# Substitutions in a minibinder against THEM4

A leucine on a loop of the target lies against both helices of the starting binder. The target is the acyl-coenzyme A thioesterase THEM4 from Bacillota, and the binder is a 71-residue miniprotein. All structures and effects on binding here are computed rather than measured, so they may be mistaken.

Target sequence: MSEPFVSERDHLQGLHWQCFGCGQENRLGLRLNIRLVGDRTECTFTPIPEFQGPPGVAHSGIIATVLDEVMSQLIYAQLQLAVTRKIEITYRRPIRVGQTYYFSAWIVKQNTRIIAAKAEARDAEGNQVARARGIFAPMDEERVAKFLDKD

Starting binder: DYLEGYSKETQEKVRALRQKAFAVFLKFQNELVEEGKGKSSKEQRELTKEVYKEMFKDNRKLQKKIKKVLQ

Co-folded model of the target and the binder:
């Protein structure tokens, strides 16, 4: 889905400029440009050779990072801080270096104890190449402060 | 979507509240990303704590509005 709302300045950069997934200043990161489109996040991703696991194929952990990030950024965009508790991923087809894939995520359930989200990756022909289900735990202000107080 | 059991009008009201929340989030994101550049790890942690505190306040306001819409 393309929307006039989407521009270079509307992409989600996360809450930390050196995040491995979306941080634009992390020289070793994925530098994902994630956009909010309606009730979904969307992101295109073209793995570079440095991201391969098997020859010519993106490492499954890299794909896991993209899937986690599109789900997490959607949650953050609703002003909700949360941590990933579980990601379940089904890899259906190889995701190849140099080819562009289309990731999206949406929330399927949300209450005070958990947020459940789903994500998927599709190739240029629309075939689903991977999908994910994530469980996220909302963080309260005290817990976040404790995470940030370490020296 | 967890809103499936509600009317279209209710879903639209919640979606509108979420769009306003997104605009607020972009302000926080911009503050953290732009103000955090060039700062030490300790300074970044302190800035992040200040921004998260405001995000929690706005999240609570948002959740109250959504709850009122959902009854």
């Amino acid at each position: 889905m393309s929307e006039p709302f989407v521009s270079e300045r509307d992409h989600l950069q996360g809450l930390h400029w050196q995040c491995f997934g979306c941080g634009q200043e992390n020289r070793l990161g994925l530098r994902l440009n994630i956009r909010l489109v309606g009730d979904r996040t969307e992101c295109t991703f073209t793995p570079i050779p440095e991201f391969q696991g098997p020859p010519g194929v993106a490492h499954s952990g890299i794909i896991a990072t993209v899937l986690d990030e599109v789900m997490s950024q959607l949650i953050y965009a609703q002003l909700q801080l949360a941590v990933t508790r579980k990601i379940e991923i089904t890899y259906r087809r190889p995701i190849r270096v140099g080819q562009t894939y289309y990731f999206s995520a949406w929330i399927v359930k949300q209450n005070t104890r958990i947020i459940a989200a789903k994500a998927e990756a599709r190739d240029a022909e629309g075939n689903q190449v991977a999908r994910a289900r994530g469980i996220f735990a909302p963080m309260d202000e005290e817990r976040v402060a404790k995470f940030l107080d370490k020296d | 979507d967890y809103l499936e059991g509600y009317s279209k009008e209710t879903q639209e009201k919640v979606r509108a509240l979420r769009q306003k929340a997104f605009a607020v989030f972009l302000k926080f994101q911009n503050e953290l990303v732009e103000e955090g550049k060039g700062k030490s790890s300790k300074e970044q942690r302190e800035l992040t704590k200040e921004v998260y505190k405001e995000m929690f306040k706005d999240n609570r306001k948002l959740q109250k509005k959504i709850k009122k819409v959902l009854q």

That leucine is target Leu79. The binder's first helix also reaches target Leu12, Leu15 and Tyr76, while its second runs past target Trp17, Leu81 and the stretch from Met139 to Asp151. Each candidate is made from the incumbent, the best design so far, and compared with it. All substitutions are in the binder.

1. D1P, F25L and L26A together are predicted to be harmful. In the first helix, binder Phe25 lies against target Leu12, Leu15, Tyr76 and Ala77, whereas leucine reaches only Tyr76 and Leu79. The new proline and alanine merely graze the target. Losing the broad ring may be the cost, but the substitutions are not tested separately. The starting design remains the incumbent.

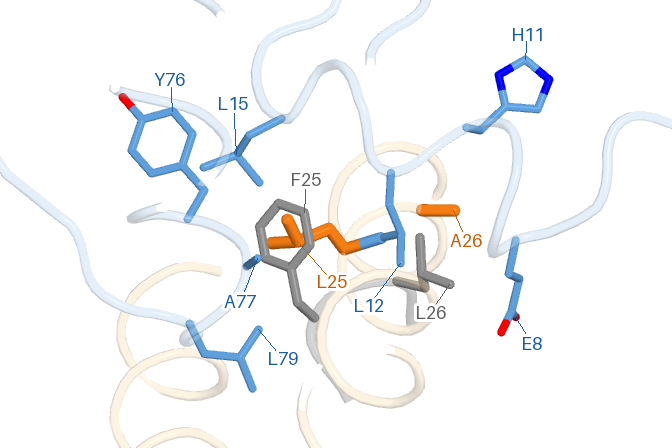
F25L and L26A near target Leu12, Leu15, Tyr76 and Leu79, with old side chains gray, new ones orange and target residues blue. Throughout, dashed lines are the polar contacts of just the one model drawn; some don't hold up in repeat predictions, and the text doesn't count them.

2. R18K is predicted to be harmless but brings no gain, and is not kept. Lysine rests on target Gln78 as arginine does, so either long, positive side chain seems to serve at this first-helix position.

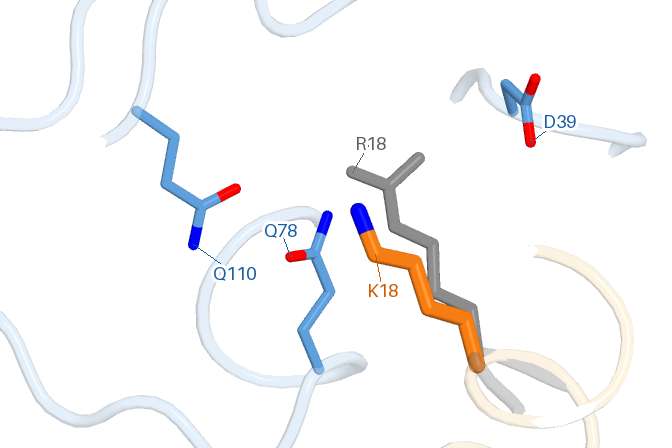
R18K with target Asp39, Gln78 and Gln110.

3. For D1F, the prediction is neutral. The binder's N-terminal aspartate sits near the like charge of target Asp39. Phenylalanine instead lies against target Gln110 and forms a backbone hydrogen bond with it. Binder Tyr2 loses its own packing there, so one contact may simply replace another. The incumbent stays.

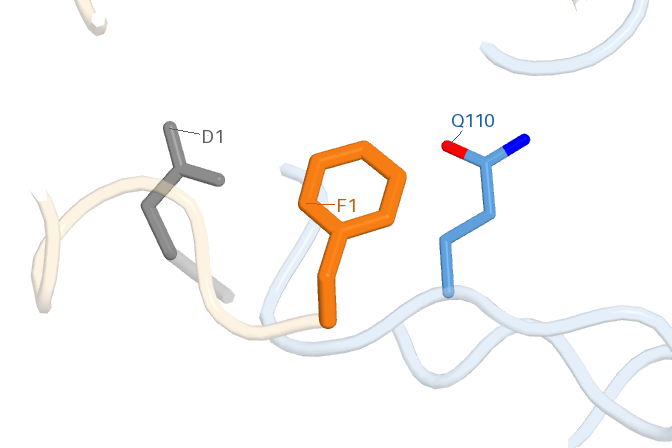
D1F beside target Gln110, with the old binder laid onto the new pose.

4. M55F also comes out as harmless in the prediction, without earning a place. This second-helix position keeps target Leu79 and Leu81 and trades Leu15 for Gln80, suggesting room for different hydrophobic shapes.

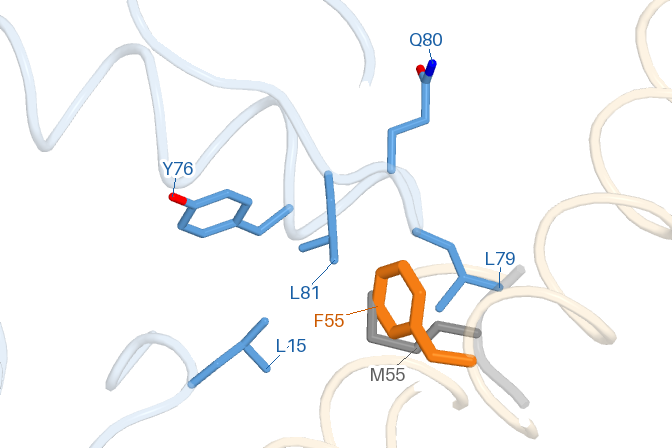
M55F among target Leu15, Leu79, Gln80 and Leu81.

5. N59Y is predicted to be harmful and is dropped. Binder Asn59, in the second helix, rests on target Leu79 and hydrogen-bonds to its backbone. With tyrosine, the binder cannot be placed reliably. A bulky ring plausibly fails to reproduce that close polar fit.

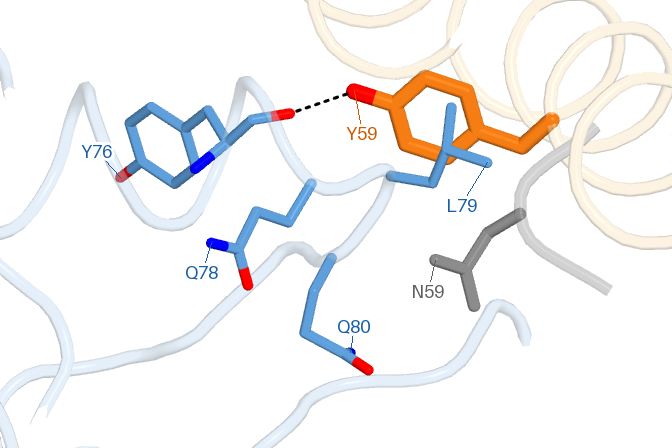
N59Y near target Gln78, Leu79 and Gln80.

6. The combination of L32W, V33T and Q44Y is expected to do harm. In the incumbent, binder Leu32 in the first helix meets target Leu15, its neighbour Val33 skims the surface, and binder Gln44 in the second helix meets target Trp17. The candidate has no dependable pose. The added aromatic bulk may crowd this region, but no single substitution can be blamed, and none is kept.

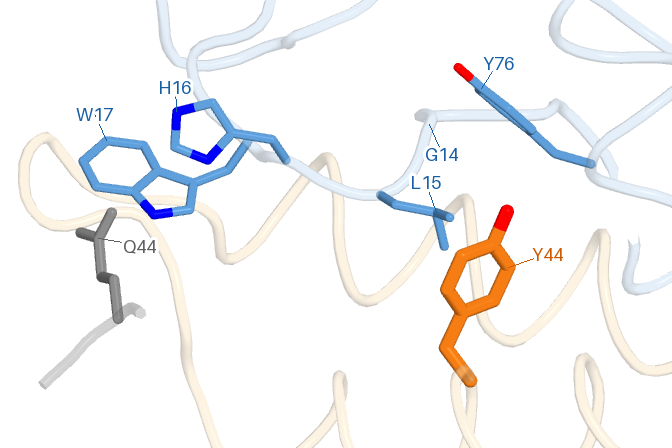
Q44Y near target Leu15, His16 and Trp17, with the candidate laid onto the earlier design's pose.

7. L32E alone is predicted to be harmful, so the incumbent holds. A negative charge replaces the leucine that covers target Leu15, and the resulting complex is too uncertain to show where the glutamate goes.

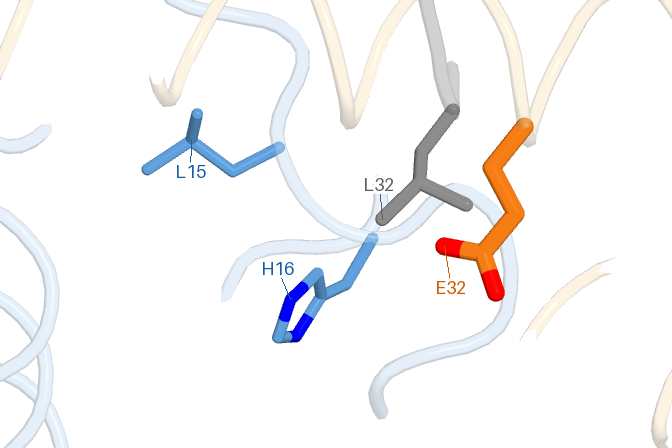
L32E beside target Leu15 and His16.

8. L32K is predicted to be very helpful, and this candidate becomes the incumbent. Lysine gives up the packing on target Leu15 and only brushes Trp17. Elsewhere, binder Phe22 gains target Tyr76, binder Phe25 gains target Leu79, and binder Gln29 gains target Leu15, while binder Ala21 and Val24 ease off Leu79. The first helix may be settling differently. The contrast with glutamate suggests that the sign of the charge matters, although lysine's own contacts do not explain so large a gain.

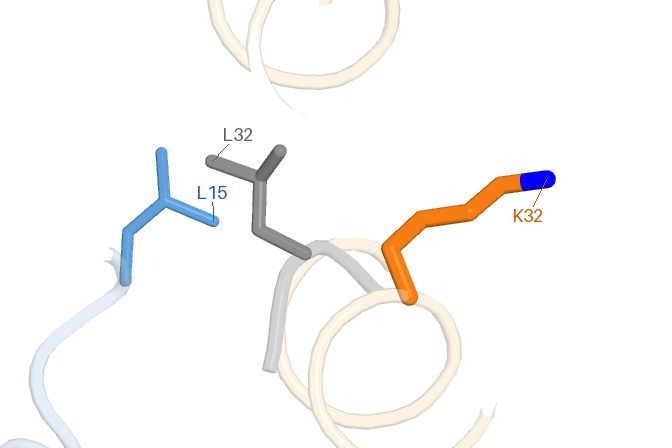
L32K beside target Leu15.

9. Y52Q has a harmful predicted effect and is set aside. From the second helix, binder Tyr52 spans target Leu15, Leu81, Val144 and Leu148 and hydrogen-bonds to His16. Glutamine hardly reaches His16 and Leu148, and the binder shifts. The ring probably ties these separate hydrophobic segments together in a way that a slim, polar side chain cannot.

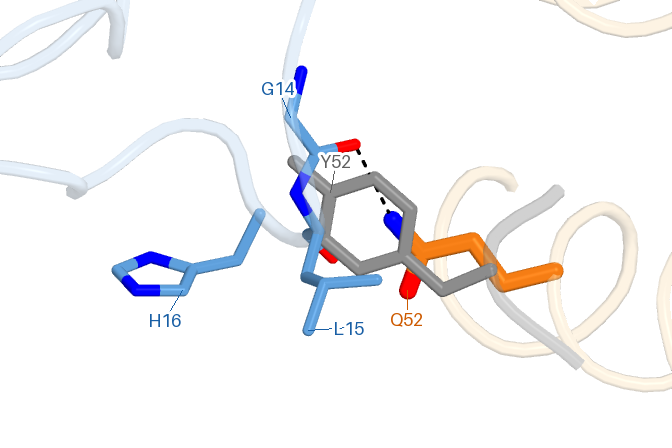
Y52Q near target Gly14, Leu15 and His16, with the old binder laid onto the new pose.

10. Taken together, A21L, F22Y and R60V are predicted to be harmful. Binder Leu21 gains packing on target Gln78 and Leu79. Tyrosine at binder position 22 hydrogen-bonds to target Asp39 but leaves Leu12 and Tyr76, and valine removes the salt bridge from binder Arg60 to target Glu141. Either loss might outweigh the new contacts. The incumbent is unchanged.

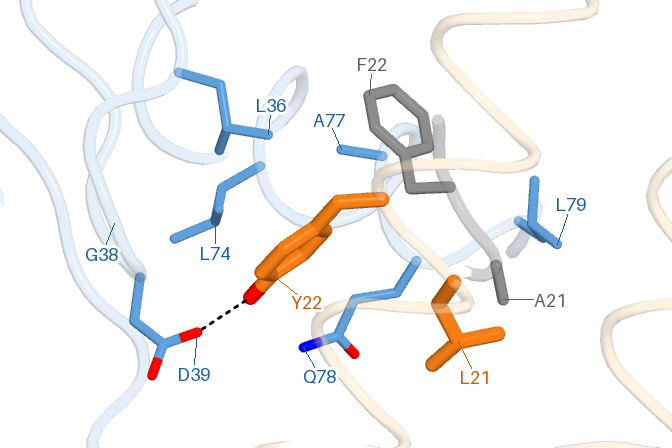
F22Y and A21L with target Leu36, Asp39, Gln78 and Leu79.

11. The prediction for R18L, A21W and N30L, all in the first helix, is harmful. The leucines turn glancing contacts into packing on target Gln78 and Gln110's distant counterpart across the site, Gln13, while tryptophan, like the alanine before it, scarcely meets target Leu79. These contacts do not account for the decline, though exposed hydrophobic surface may contribute. Nothing is carried forward.

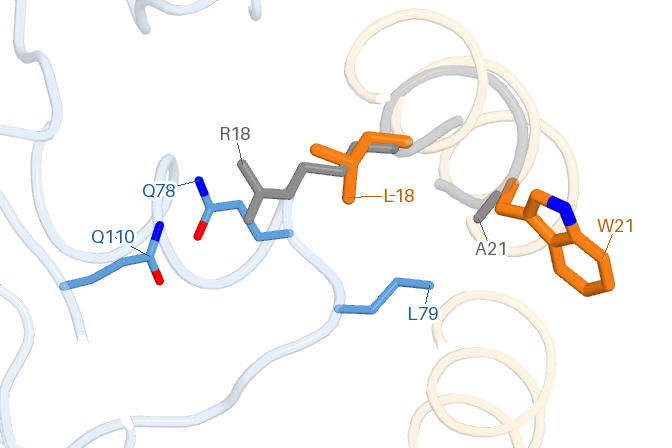
R18L and A21W near target Gln78, Leu79 and Gln110.

12. Q29H is predicted to be helpful and joins L32K in the incumbent. In the first helix, histidine preserves glutamine's hydrogen bonds to target Tyr76 and the Gln13 backbone, keeps the packing on Leu15 and Tyr76, and adds Leu12. Binder Leu26 also settles on target Leu12, and binder Asn30 engages target Gln13. A flat ring with polar nitrogens appears to suit a spot that offers both hydrophobic surface and hydrogen-bond partners.

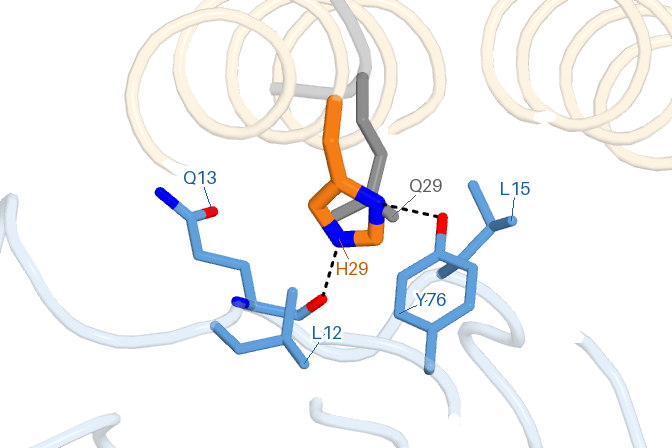
Q29H among target Leu12, Gln13, Leu15 and Tyr76.

13. F56K is computed to be harmful and is not retained. Binder Phe56, in the second helix, lies across target Leu81, Asp140, Glu141 and Val144. Lysine exchanges all this for a salt bridge to Glu141, while binder Arg60 loses its bridge to the same residue. The likely net result is less packing with no extra charge pairing.

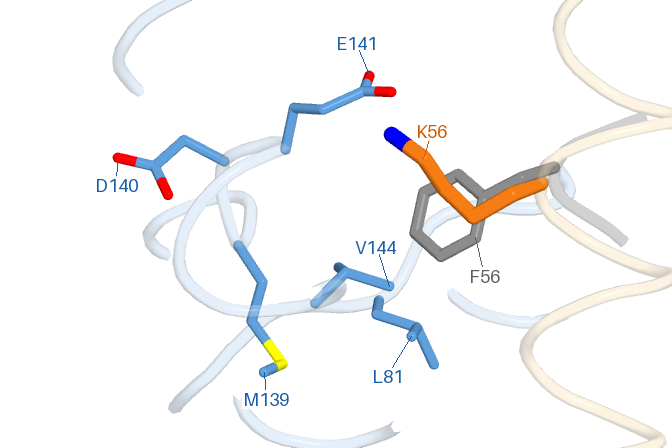
F56K with target Leu81, Asp140, Glu141 and Val144.

14. As a set, Y2E, M55L and D58Y are predicted to be helpful, and all enter the incumbent. Binder Glu2 keeps the backbone hydrogen bond to target Gln110, and binder Leu55 keeps methionine's partners. In the second helix, binder Tyr58 lies against target Leu79, which aspartate hardly reaches, and binder Leu62 joins it. Fuller burial of Leu79 is a plausible reason, but the credit belongs to the group.

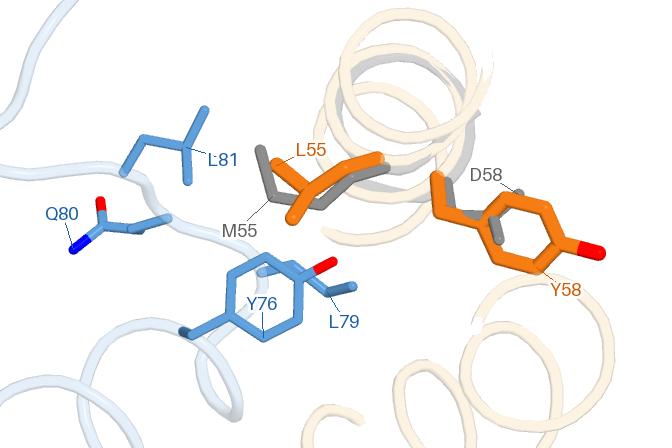
M55L and D58Y with target Tyr76, Leu79, Gln80 and Leu81.

15. V51D is predicted to be very harmful and is discarded. Binder Val51, in the second helix, sits on target Leu15, and with aspartate no trustworthy arrangement of the complex emerges. Pressing a carboxylate against leucine would strip its water without supplying a polar partner, which probably explains the loss.

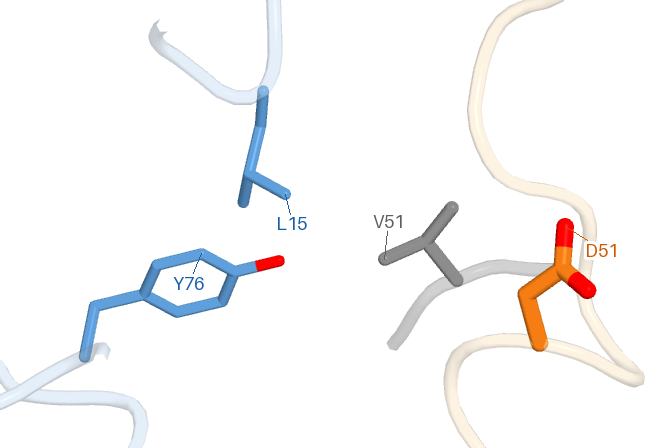
V51D near target Leu15 and Tyr76.

16. A strongly harmful effect is predicted for Q19T, F25K and L47W. Binder Phe25 covers target Tyr76 and Leu79, whereas lysine only grazes Leu79. Binder Thr19 makes no lasting contact, and binder Trp47 meets target Trp17 as leucine does. The pose shifts, and binder Phe22 loses target Leu12 and Leu36. A charge in the hydrophobic patch is the likeliest cause, though it is not isolated. The incumbent stands.

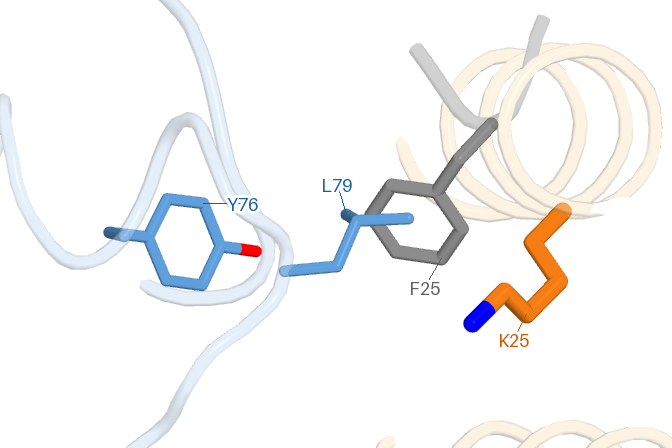
F25K beside target Tyr76 and Leu79.

17. E31R is predicted to be harmless, with no advantage to carry forward. Neither side chain at this first-helix position contacts the target steadily, which may be why reversing the charge matters little, even though binder Asn30 loses its contacts with target Gln13.

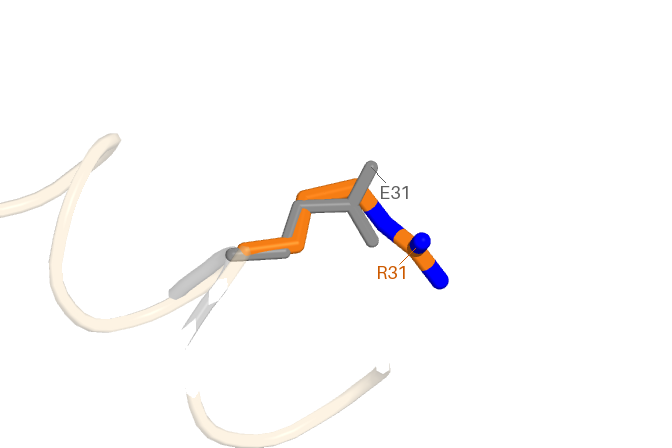
E31R, with no target residue close enough to be drawn.

18. A21S, F22I and V51T are jointly predicted to be harmful and are not adopted. Binder Ser21 remains at the fringe of target Leu79, and binder Thr51 still meets target Leu15. Isoleucine at binder position 22 keeps target Ala77 and Leu79 and adds Gln78, but loses Leu12, Leu36 and Tyr76. Its shorter reach may be responsible, as may threonine's hydroxyl beside a leucine.

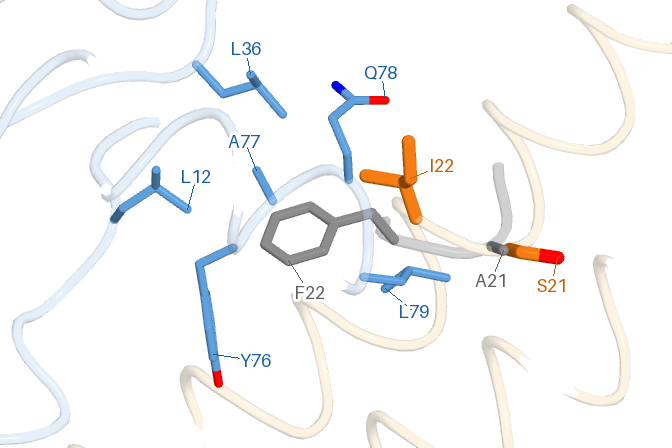
F22I and A21S with target Leu12, Leu36, Tyr76 and Leu79.

The best design overall is candidate 14, which carries Y2E, Q29H, L32K, M55L and D58Y. It is predicted to bind far better than the starting design, and its interface is modelled with confidence.

Final binder: DELEGYSKETQEKVRALRQKAFAVFLKFHNEKVEEGKGKSSKEQRELTKEVYKELFKYNRKLQKKIKKVLQ

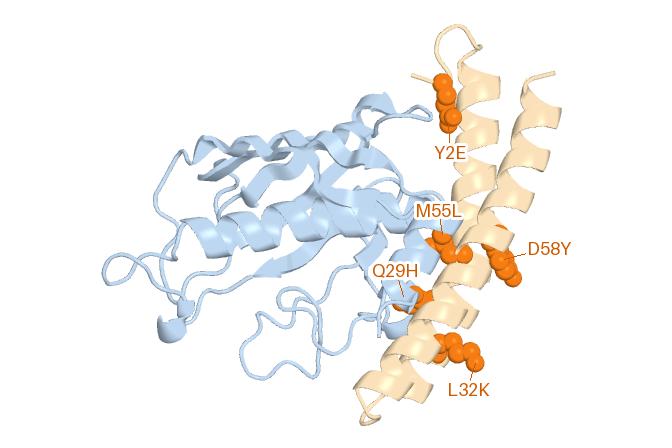
The whole final complex, with the target pale blue, the binder pale orange and side chains that differ from the start shown as orange spheres.

Against this target, the predictions favor a hydrophobic face covering target Leu12, Leu15, Tyr76, Leu79 and Leu81 and extending to Val144 and Leu148. The binder's aromatic Phe22, Phe25, Tyr52 and Phe56 carry that face, with single substitutions supporting the last two and only combined ones the first two. Around them, the favored binder has a small nonpolar residue at 51, a hydrophobe of adaptable shape at 55, and possibly a ring at 58 over target Leu79.

Among the binder's polar positions, the predictions favor histidine at 29 for packing and hydrogen bonding together, lysine at 32 over leucine or glutamate, and compact asparagine at 59, with Arg60 available to pair with target Glu141. They argue against a negative charge at binder position 32 or 51, lysine at 56 and probably 25, a bulky ring at 59, and giving up broad aromatic packing for an isolated polar contact.